The site considered here on sex-regulated protein janus-A, from Cherax quadricarinatus, posed a mixed chemical problem. Acidic side chains, which are costly to shield from water without polar partners, lay along a helix and a strand among tyrosines and valines, while a glycine-containing loop offered exposed backbone.

Target sequence: MILLLYQLCYFPLLLVSHCWLCEPPRAMASLLGKVDDVDIDSGTFKYILIKVHHSPPEGTETSKFITRGYRSASFHSDVYDQVVPGIEKLGLDCECVGGGRIQHNPDTKTIEVYGYSQGYGKADHSITVGLLKAKYPDYNKITFSNDGY

Starting nanobody sequence: QVQLQESGGGLVQAGGSLRLSCTTSGFTRHNRDTSWFRQAPGEEREFVGAIRSIDGSTDYADSVKGRFTISRDNAKNTFYLQMNSLKTEDTAVYYCAKKKRRSVAYSVEIYAYWGQGTQVTVSS

Co-folded model of the target and the binder:
Amino acid sequence: MILLLYQLCYFPLLLVSHCWLCEPPRAMASLLGKVDDVDIDSGTFKYILIKVHHSPPEGTETSKFITRGYRSASFHSDVYDQVVPGIEKLGLDCECVGGGRIQHNPDTKTIEVYGYSQGYGKADHSITVGLLKAKYPDYNKITFSNDGY
Amino acid sequence: QVQLQESGGGLVQAGGSLRLSCTTSGFTRHNRDTSWFRQAPGEEREFVGAIRSIDGSTDYADSVKGRFTISRDNAKNTFYLQMNSLKTEDTAVYYCAKKKRRSVAYSVEIYAYWGQGTQVTVSS
């Protein structure tokens, strides 16, 4: 008697919930969402923190921070020059807000963020660490140094 | 082809005023800032001030704050440096400059486009 009532109530609620969840995708395809928050190499390399702006013709300007760093870059400007064209093709604007260096060891699952860019200045490494922690939630240690700028 | 051309330099007595112009061409959506630098003989180029295209905000070196004003005429693609209360230490070649890409910094090395410069001489 009681088991039959559970089954009837359970089925209608699940179907309604699944139908609501299967509605056309929410407008999750913000233009900013098409840009990865983090794209970095392994090893030791120069990195930059970029503020990406979306300035629609009508509506409020929005922005987010992204981080990029590559072993192939000799200068922080090389990182920036490599990144900007792909973002601008989406109709977005980039603003470099500083740089530094990253030590990324995937074997030990550790990342250390430090230093500065002579040209672009020091990034707010706490923002960078926040992005890295979201990308690498299983890492043992993701930190930044205030010493040795 | 990105080009910048300064004009309006010359000789002026201390306490006087001068207005420099920077006419720009070939710039696109990617260059949002215009900055002024100066270089005295035997010195490195130093930042004077900037105007941000995104919101029109301005920033100035402490040595010129309150005396110099940057403005823009969008119809003429021209930027101005109004220099008031000039001092002999303001004597320099003045350059307008643009970054290749937008950033918050004013370090000389991030500026990819420079004018030829205009001489300002302030006599006592």

All complexes were modelled, so both structures and binding outcomes were predictions rather than measurements. Residues were numbered sequentially along each chain, without an antibody scheme.

The starting nanobody, the current lead until displaced, engaged mainly through CDR3, which reached from the target's helix (Tyr80, Asp81, Val84) across its strand (Glu95 to Val97) to its loop (Gln118 to Tyr120). Every edit was made in the nanobody.

### Candidate 1

With tryptophan in place of Arg101 and tyrosine in place of Ile110, both in CDR3, the candidate scored far below the current lead. Arg101 had formed a salt bridge with target Asp81, and Ile110 had rested against target Gly119 and Tyr120. No reliable complex emerged; either aromatic side chain may have crowded its site.

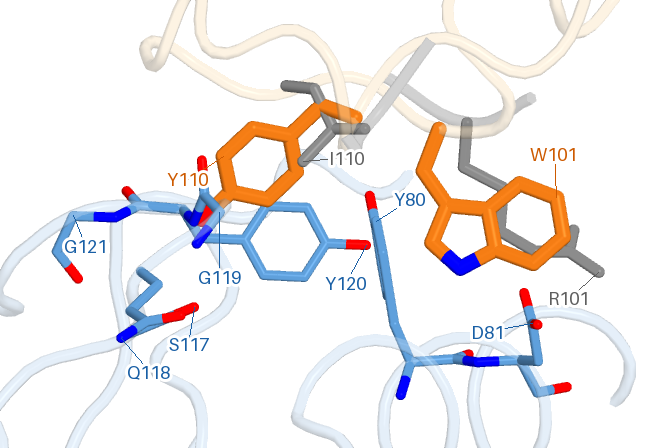
Tryptophan in place of Arg101 and tyrosine in place of Ile110, overlaid on the earlier pose, with old side chains gray, new ones orange and target residues, including Asp81 and Tyr120, blue. Each close-up shows one of several predicted models, with close polar atoms joined by dashes; the discussion ignores those that don't recur across predictions.

### Candidate 2

Arginine in place of Ser103 made the modelled interaction much weaker. The small CDR3 serine had fitted against target Cys96 and Tyr120, whereas the variant found no dependable placement. There was probably too little room for arginine, however suitable its charge for an acidic surface.

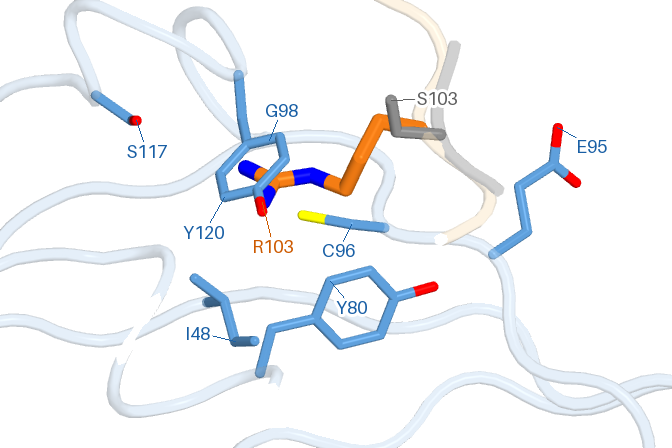
Arginine in place of Ser103, overlaid on the earlier pose near target Tyr80, Cys96 and Tyr120.

### Candidate 3

Tyrosine in place of Arg101 came out far behind in the prediction. Arginine had lain against target Tyr80 and Val84 while pairing with Asp81. The variant's binding geometry was uncertain, but a long, rigid phenol may have been unable to combine that packing with a polar contact to the aspartate.

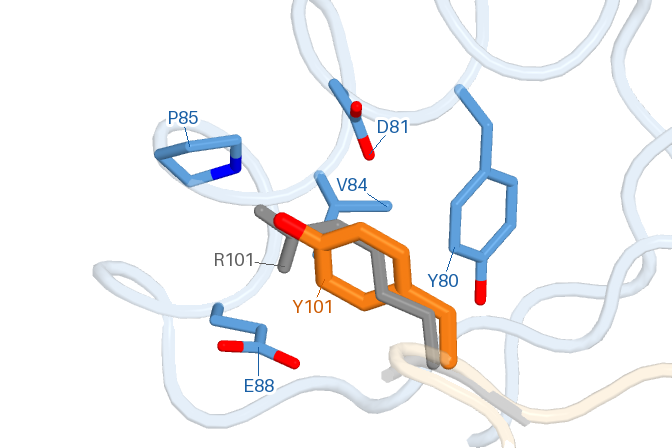
Tyrosine in place of Arg101, with target Tyr80, Asp81 and Val84.

### Candidate 4

This candidate combined asparagine in place of Ile54, asparagine in place of Arg102, glutamate in place of Ala105 and leucine in place of Glu109, and scored far below the current lead. Ile54, in CDR2, had touched target Glu61. In CDR3, Arg102 had hydrogen-bonded to target His53, Tyr80 and Cys96, while Ala105 and Glu109 had met the target loop. Without a credible complex, the loss could not be apportioned.

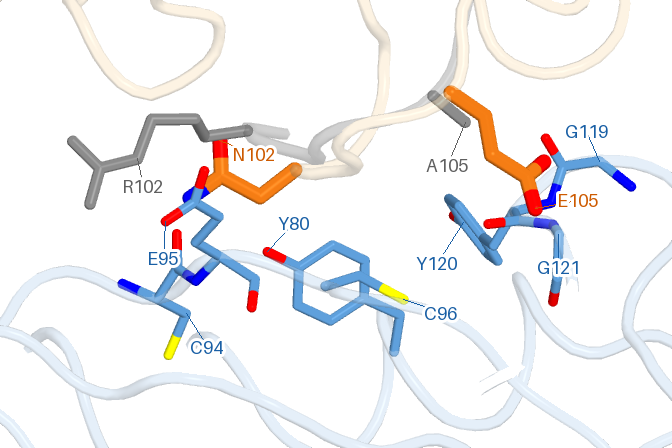
Asparagine in place of Arg102 and glutamate in place of Ala105, overlaid on the earlier pose near target Glu95 and Tyr120.

### Candidate 5

The modelled interaction weakened greatly with phenylalanine in place of Ile110. The ring still lay against target Gly119 and Tyr120, but binder Lys100 lost its salt bridge to target Asp81, Arg102 its hydrogen bond to target His53, and Ser107 its bond to the backbone of target Gln118. The added bulk apparently shifted CDR3, with consequences well beyond the edit.

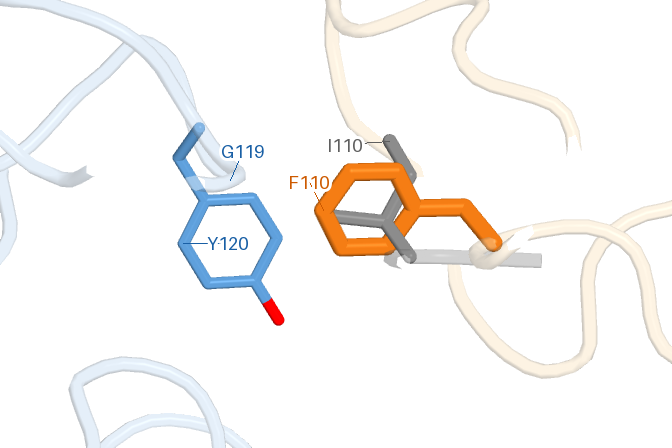
Phenylalanine in place of Ile110, with target Gly119 and Tyr120.

### Candidate 6

Carrying arginine in place of His30 and threonine in place of Val104, this candidate came out ahead in the prediction and became the current lead. In CDR1, Arg30 kept histidine's contact with target Glu88 and added a salt bridge to target Asp93, a plausible source of the gain, although the edits came together. In CDR3, Thr104 retained contact with target Glu95 and backbone pairing with Cys96, but no longer touched Val97. Binder Arg102 lost its hydrogen bond to target His53.

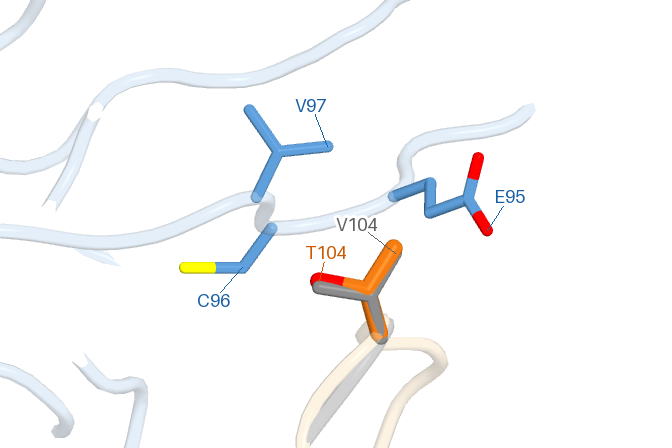
Threonine in place of Val104, with target Glu95, Cys96 and Val97.

### Candidate 7

Histidine in place of Lys100, together with phenylalanine in place of Arg102, scored far below the new lead. The original CDR3 residues had formed salt bridges with target Asp81 and Glu95, respectively. The variant could not be positioned reliably, perhaps because two acids had lost their charged partners at once.

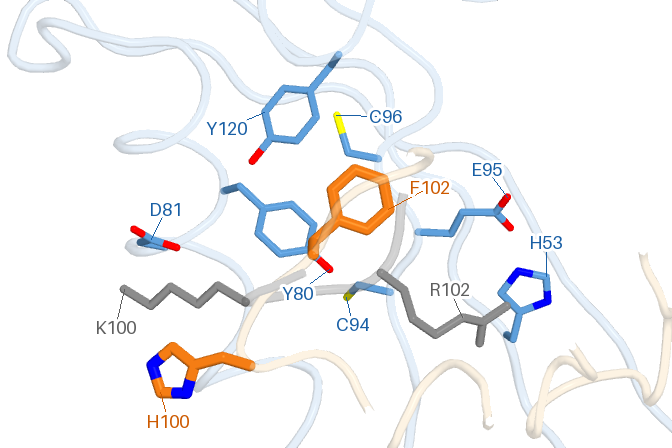
Histidine in place of Lys100 and phenylalanine in place of Arg102, with target Asp81 and Glu95.

### Candidate 8

Tyrosine in place of Arg30, alanine in place of Arg102, threonine in place of Ser107 and valine in place of Ile110 left the candidate far behind in the prediction. The edits removed arginines paired with target Asp93 and Glu95 and reshaped residues beside target Gly119. No convincing arrangement remained, so the conservative edits could not be judged separately.

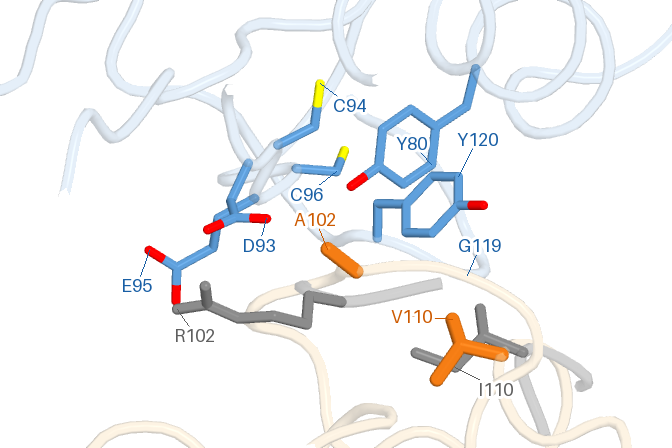
Alanine in place of Arg102 and valine in place of Ile110, overlaid on the earlier pose near target Glu95 and Tyr120.

### Candidate 9

With histidine in place of Arg30, the modelled interaction became much weaker. This reversion removed the charge paired with target Asp93 and left the complex unresolved. Since only Thr104 now distinguished the sequence from the start, the result suggested that candidate 6 had depended on its new arginine.

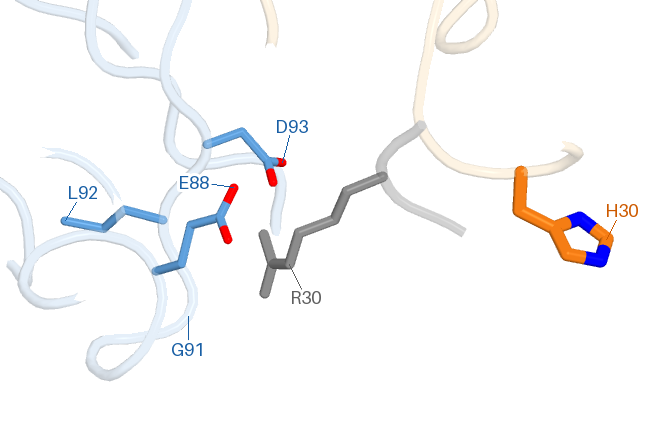
Histidine in place of Arg30, overlaid on the earlier pose near target Glu88 and Asp93.

### Candidate 10

A candidate bearing lysine in place of Arg30, threonine in place of Lys100, phenylalanine in place of Arg102 and lysine in place of Ser103 scored far below the current lead. Position 30 stayed positive, but partners for target Asp81 and Glu95 disappeared, and a long side chain replaced the serine beside target Tyr120. Lost charge or crowding could have explained the poorly defined complex.

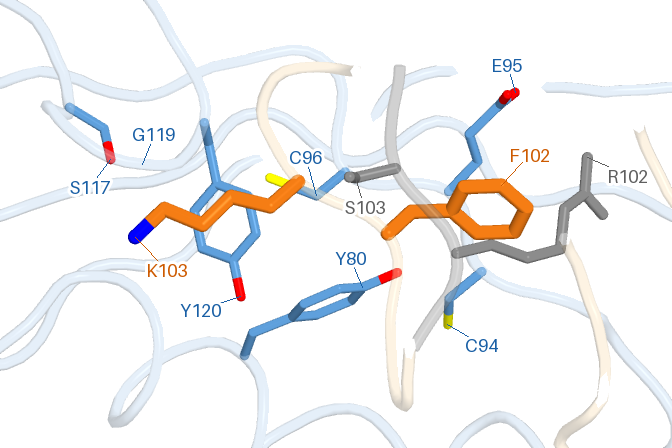
Phenylalanine in place of Arg102 and lysine in place of Ser103, overlaid on the earlier pose near target Glu95, Cys96 and Tyr120.

### Candidate 11

Leucine in place of Arg30 and proline in place of Ser103 came out far behind in the prediction. Leucine could not supply the salt bridge to target Asp93, and proline may have distorted CDR3 between the residues pairing with target Cys96. No trustworthy geometry was available to distinguish these explanations.

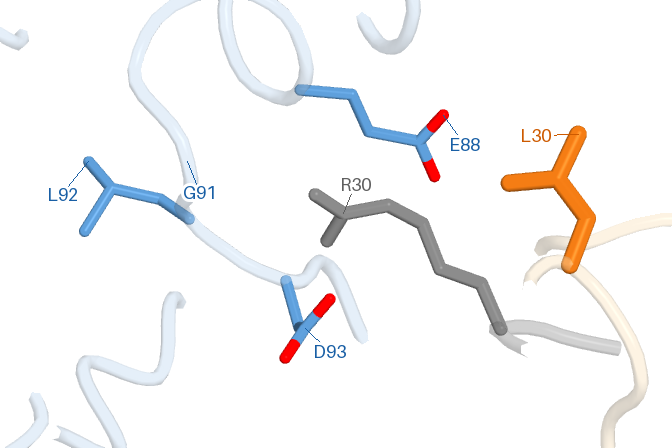
Leucine in place of Arg30, overlaid on the earlier pose near target Glu88 and Asp93.

### Candidate 12

Glycine in place of Arg30, serine in place of Ile54, and leucine in place of both Ser107 and Ile110 sharply weakened the modelled interaction. Ile54 had by then no persistent target contact. Likelier causes of the uncertain docking were losing the arginine, or disturbing the end of CDR3, where Ser107 had hydrogen-bonded to the backbone of target Gln118 and Gly119.

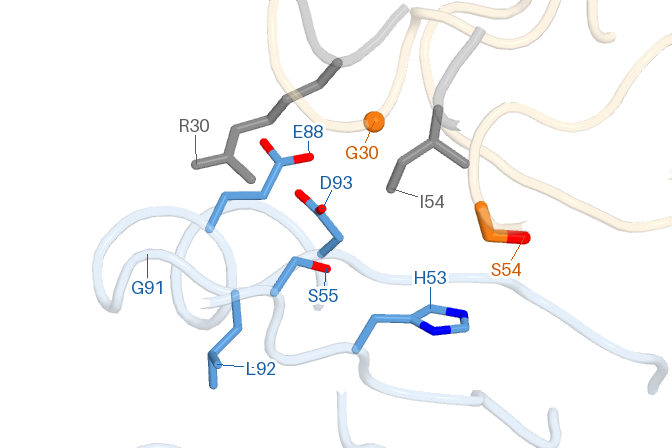
Glycine in place of Arg30 and serine in place of Ile54, with target His53, Glu88 and Asp93.

### Candidate 13

With glutamine in place of Arg30, valine in place of Lys100, isoleucine in place of Arg102 and methionine in place of Ile110, the design scored far below the current lead. Neutral residues replaced salt-bridge partners of target Asp93, Asp81 and Glu95, and no clear binding mode appeared. Charge loss was a reasonable explanation, though methionine may also have contributed.

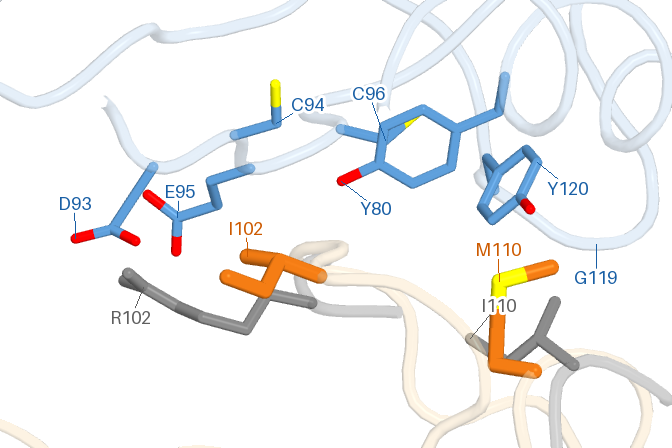
Isoleucine in place of Arg102 and methionine in place of Ile110, overlaid on the earlier pose near target Glu95 and Tyr120.

### Candidate 14

Aspartate in place of Arg52 strengthened the modelled interaction and was carried forward. The CDR2 arginine had formed a salt bridge with target Glu95, whereas aspartate made no lasting target contact. The contacts did not explain the gain, although binder Arg102 also paired with that glutamate and may have made Arg52 dispensable.

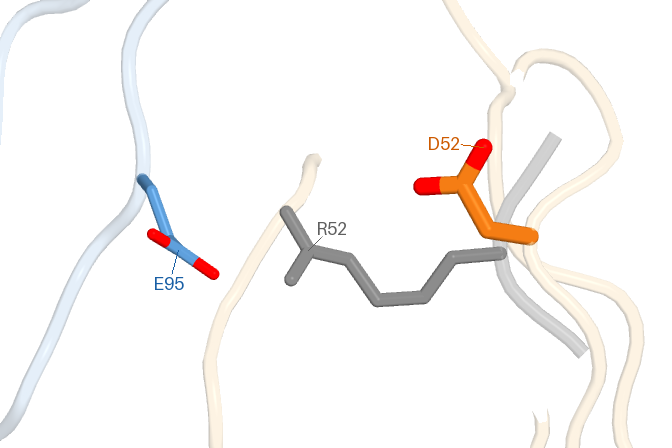
Aspartate in place of Arg52, with target Glu95.

### Candidate 15

Histidine in place of Arg30, glutamate in place of Asp33, valine in place of Thr34 and histidine in place of Arg101 together scored above the current lead, and all were kept. Arg30 had by then been salt-bridged to target Glu88; His30 lay against that residue and hydrogen-bonded to target Asp93. His101 preserved packing against target Tyr80, Asp81 and Val84, exchanging the Asp81 salt bridge for a hydrogen bond. CDR1 positions 33 and 34 lacked consistent target contacts before and after. No single edit could be credited, but the contrast with candidate 9 suggested that His30 depended on its sequence context.

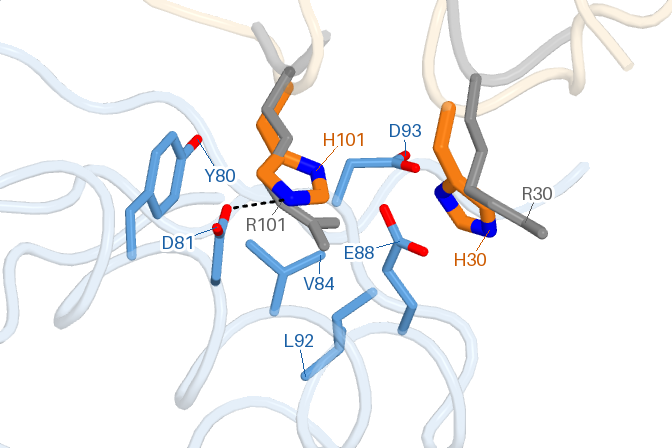
Histidine in place of both Arg30 and Arg101, with target Tyr80, Asp81, Glu88 and Asp93.

### Candidate 16

Histidine in place of Arg102 came out behind in the prediction. It retained the hydrogen bonds from its backbone to target Tyr80 and Cys96, but the salt bridge with target Glu95 became a hydrogen bond. With the other contacts intact, the loss probably reflected the missing positive charge.

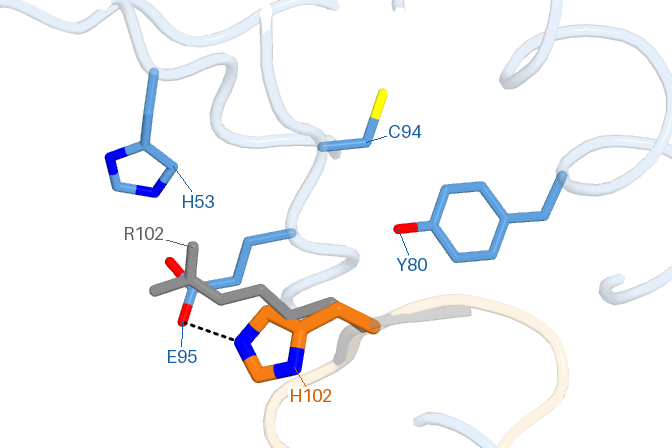
Histidine in place of Arg102, with target His53, Tyr80 and Glu95.

### Overall ranking and site preferences

Candidate 15 ranked highest, far above the start, with a confidently predicted interface.

Its sequence was: QVQLQESGGGLVQAGGSLRLSCTTSGFTRHNREVSWFRQAPGEEREFVGAIDSIDGSTDYADSVKGRFTISRDNAKNTFYLQMNSLKTEDTAVYYCAKKKHRSTAYSVEIYAYWGQGTQVTVSS

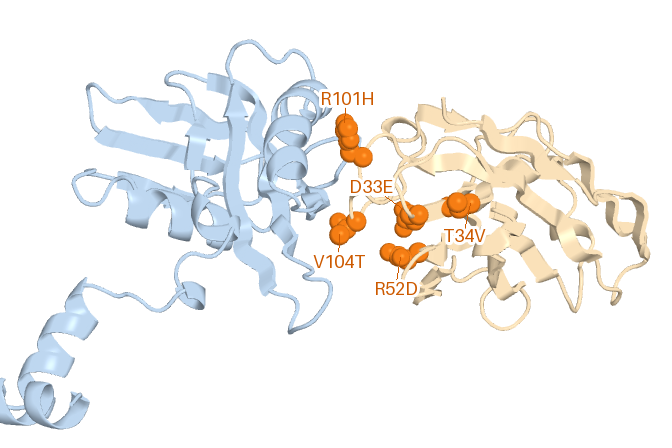
The whole final complex, with the target pale blue, the binder pale orange and side chains differing from the start as orange spheres.

The predictions favored a CDR3 that paired its backbone with target Cys96 through positions 102 and 104, with positive side chains at Lys100 and Arg102 facing target Asp81 and Glu95. Position 101 suited arginine or, in the final context, histidine, each combining helix packing with a polar bond to target Asp81. In CDR1, arginine or, depending on context, histidine at position 30 served target Glu88 and Asp93, and binder Arg29 also paired with that aspartate in the final design. Against the target loop, the favored designs kept small Ser103 and Ala105, hydrogen-bonding Ser107 and Glu109, and aliphatic Ile110.

The predictions disfavored tyrosine at binder position 101, histidine at 102, arginine at 103 and phenylalanine at 110. They also preferred aspartate to arginine at 52, so even this acidic site appeared to reward positive charge only at particular positions.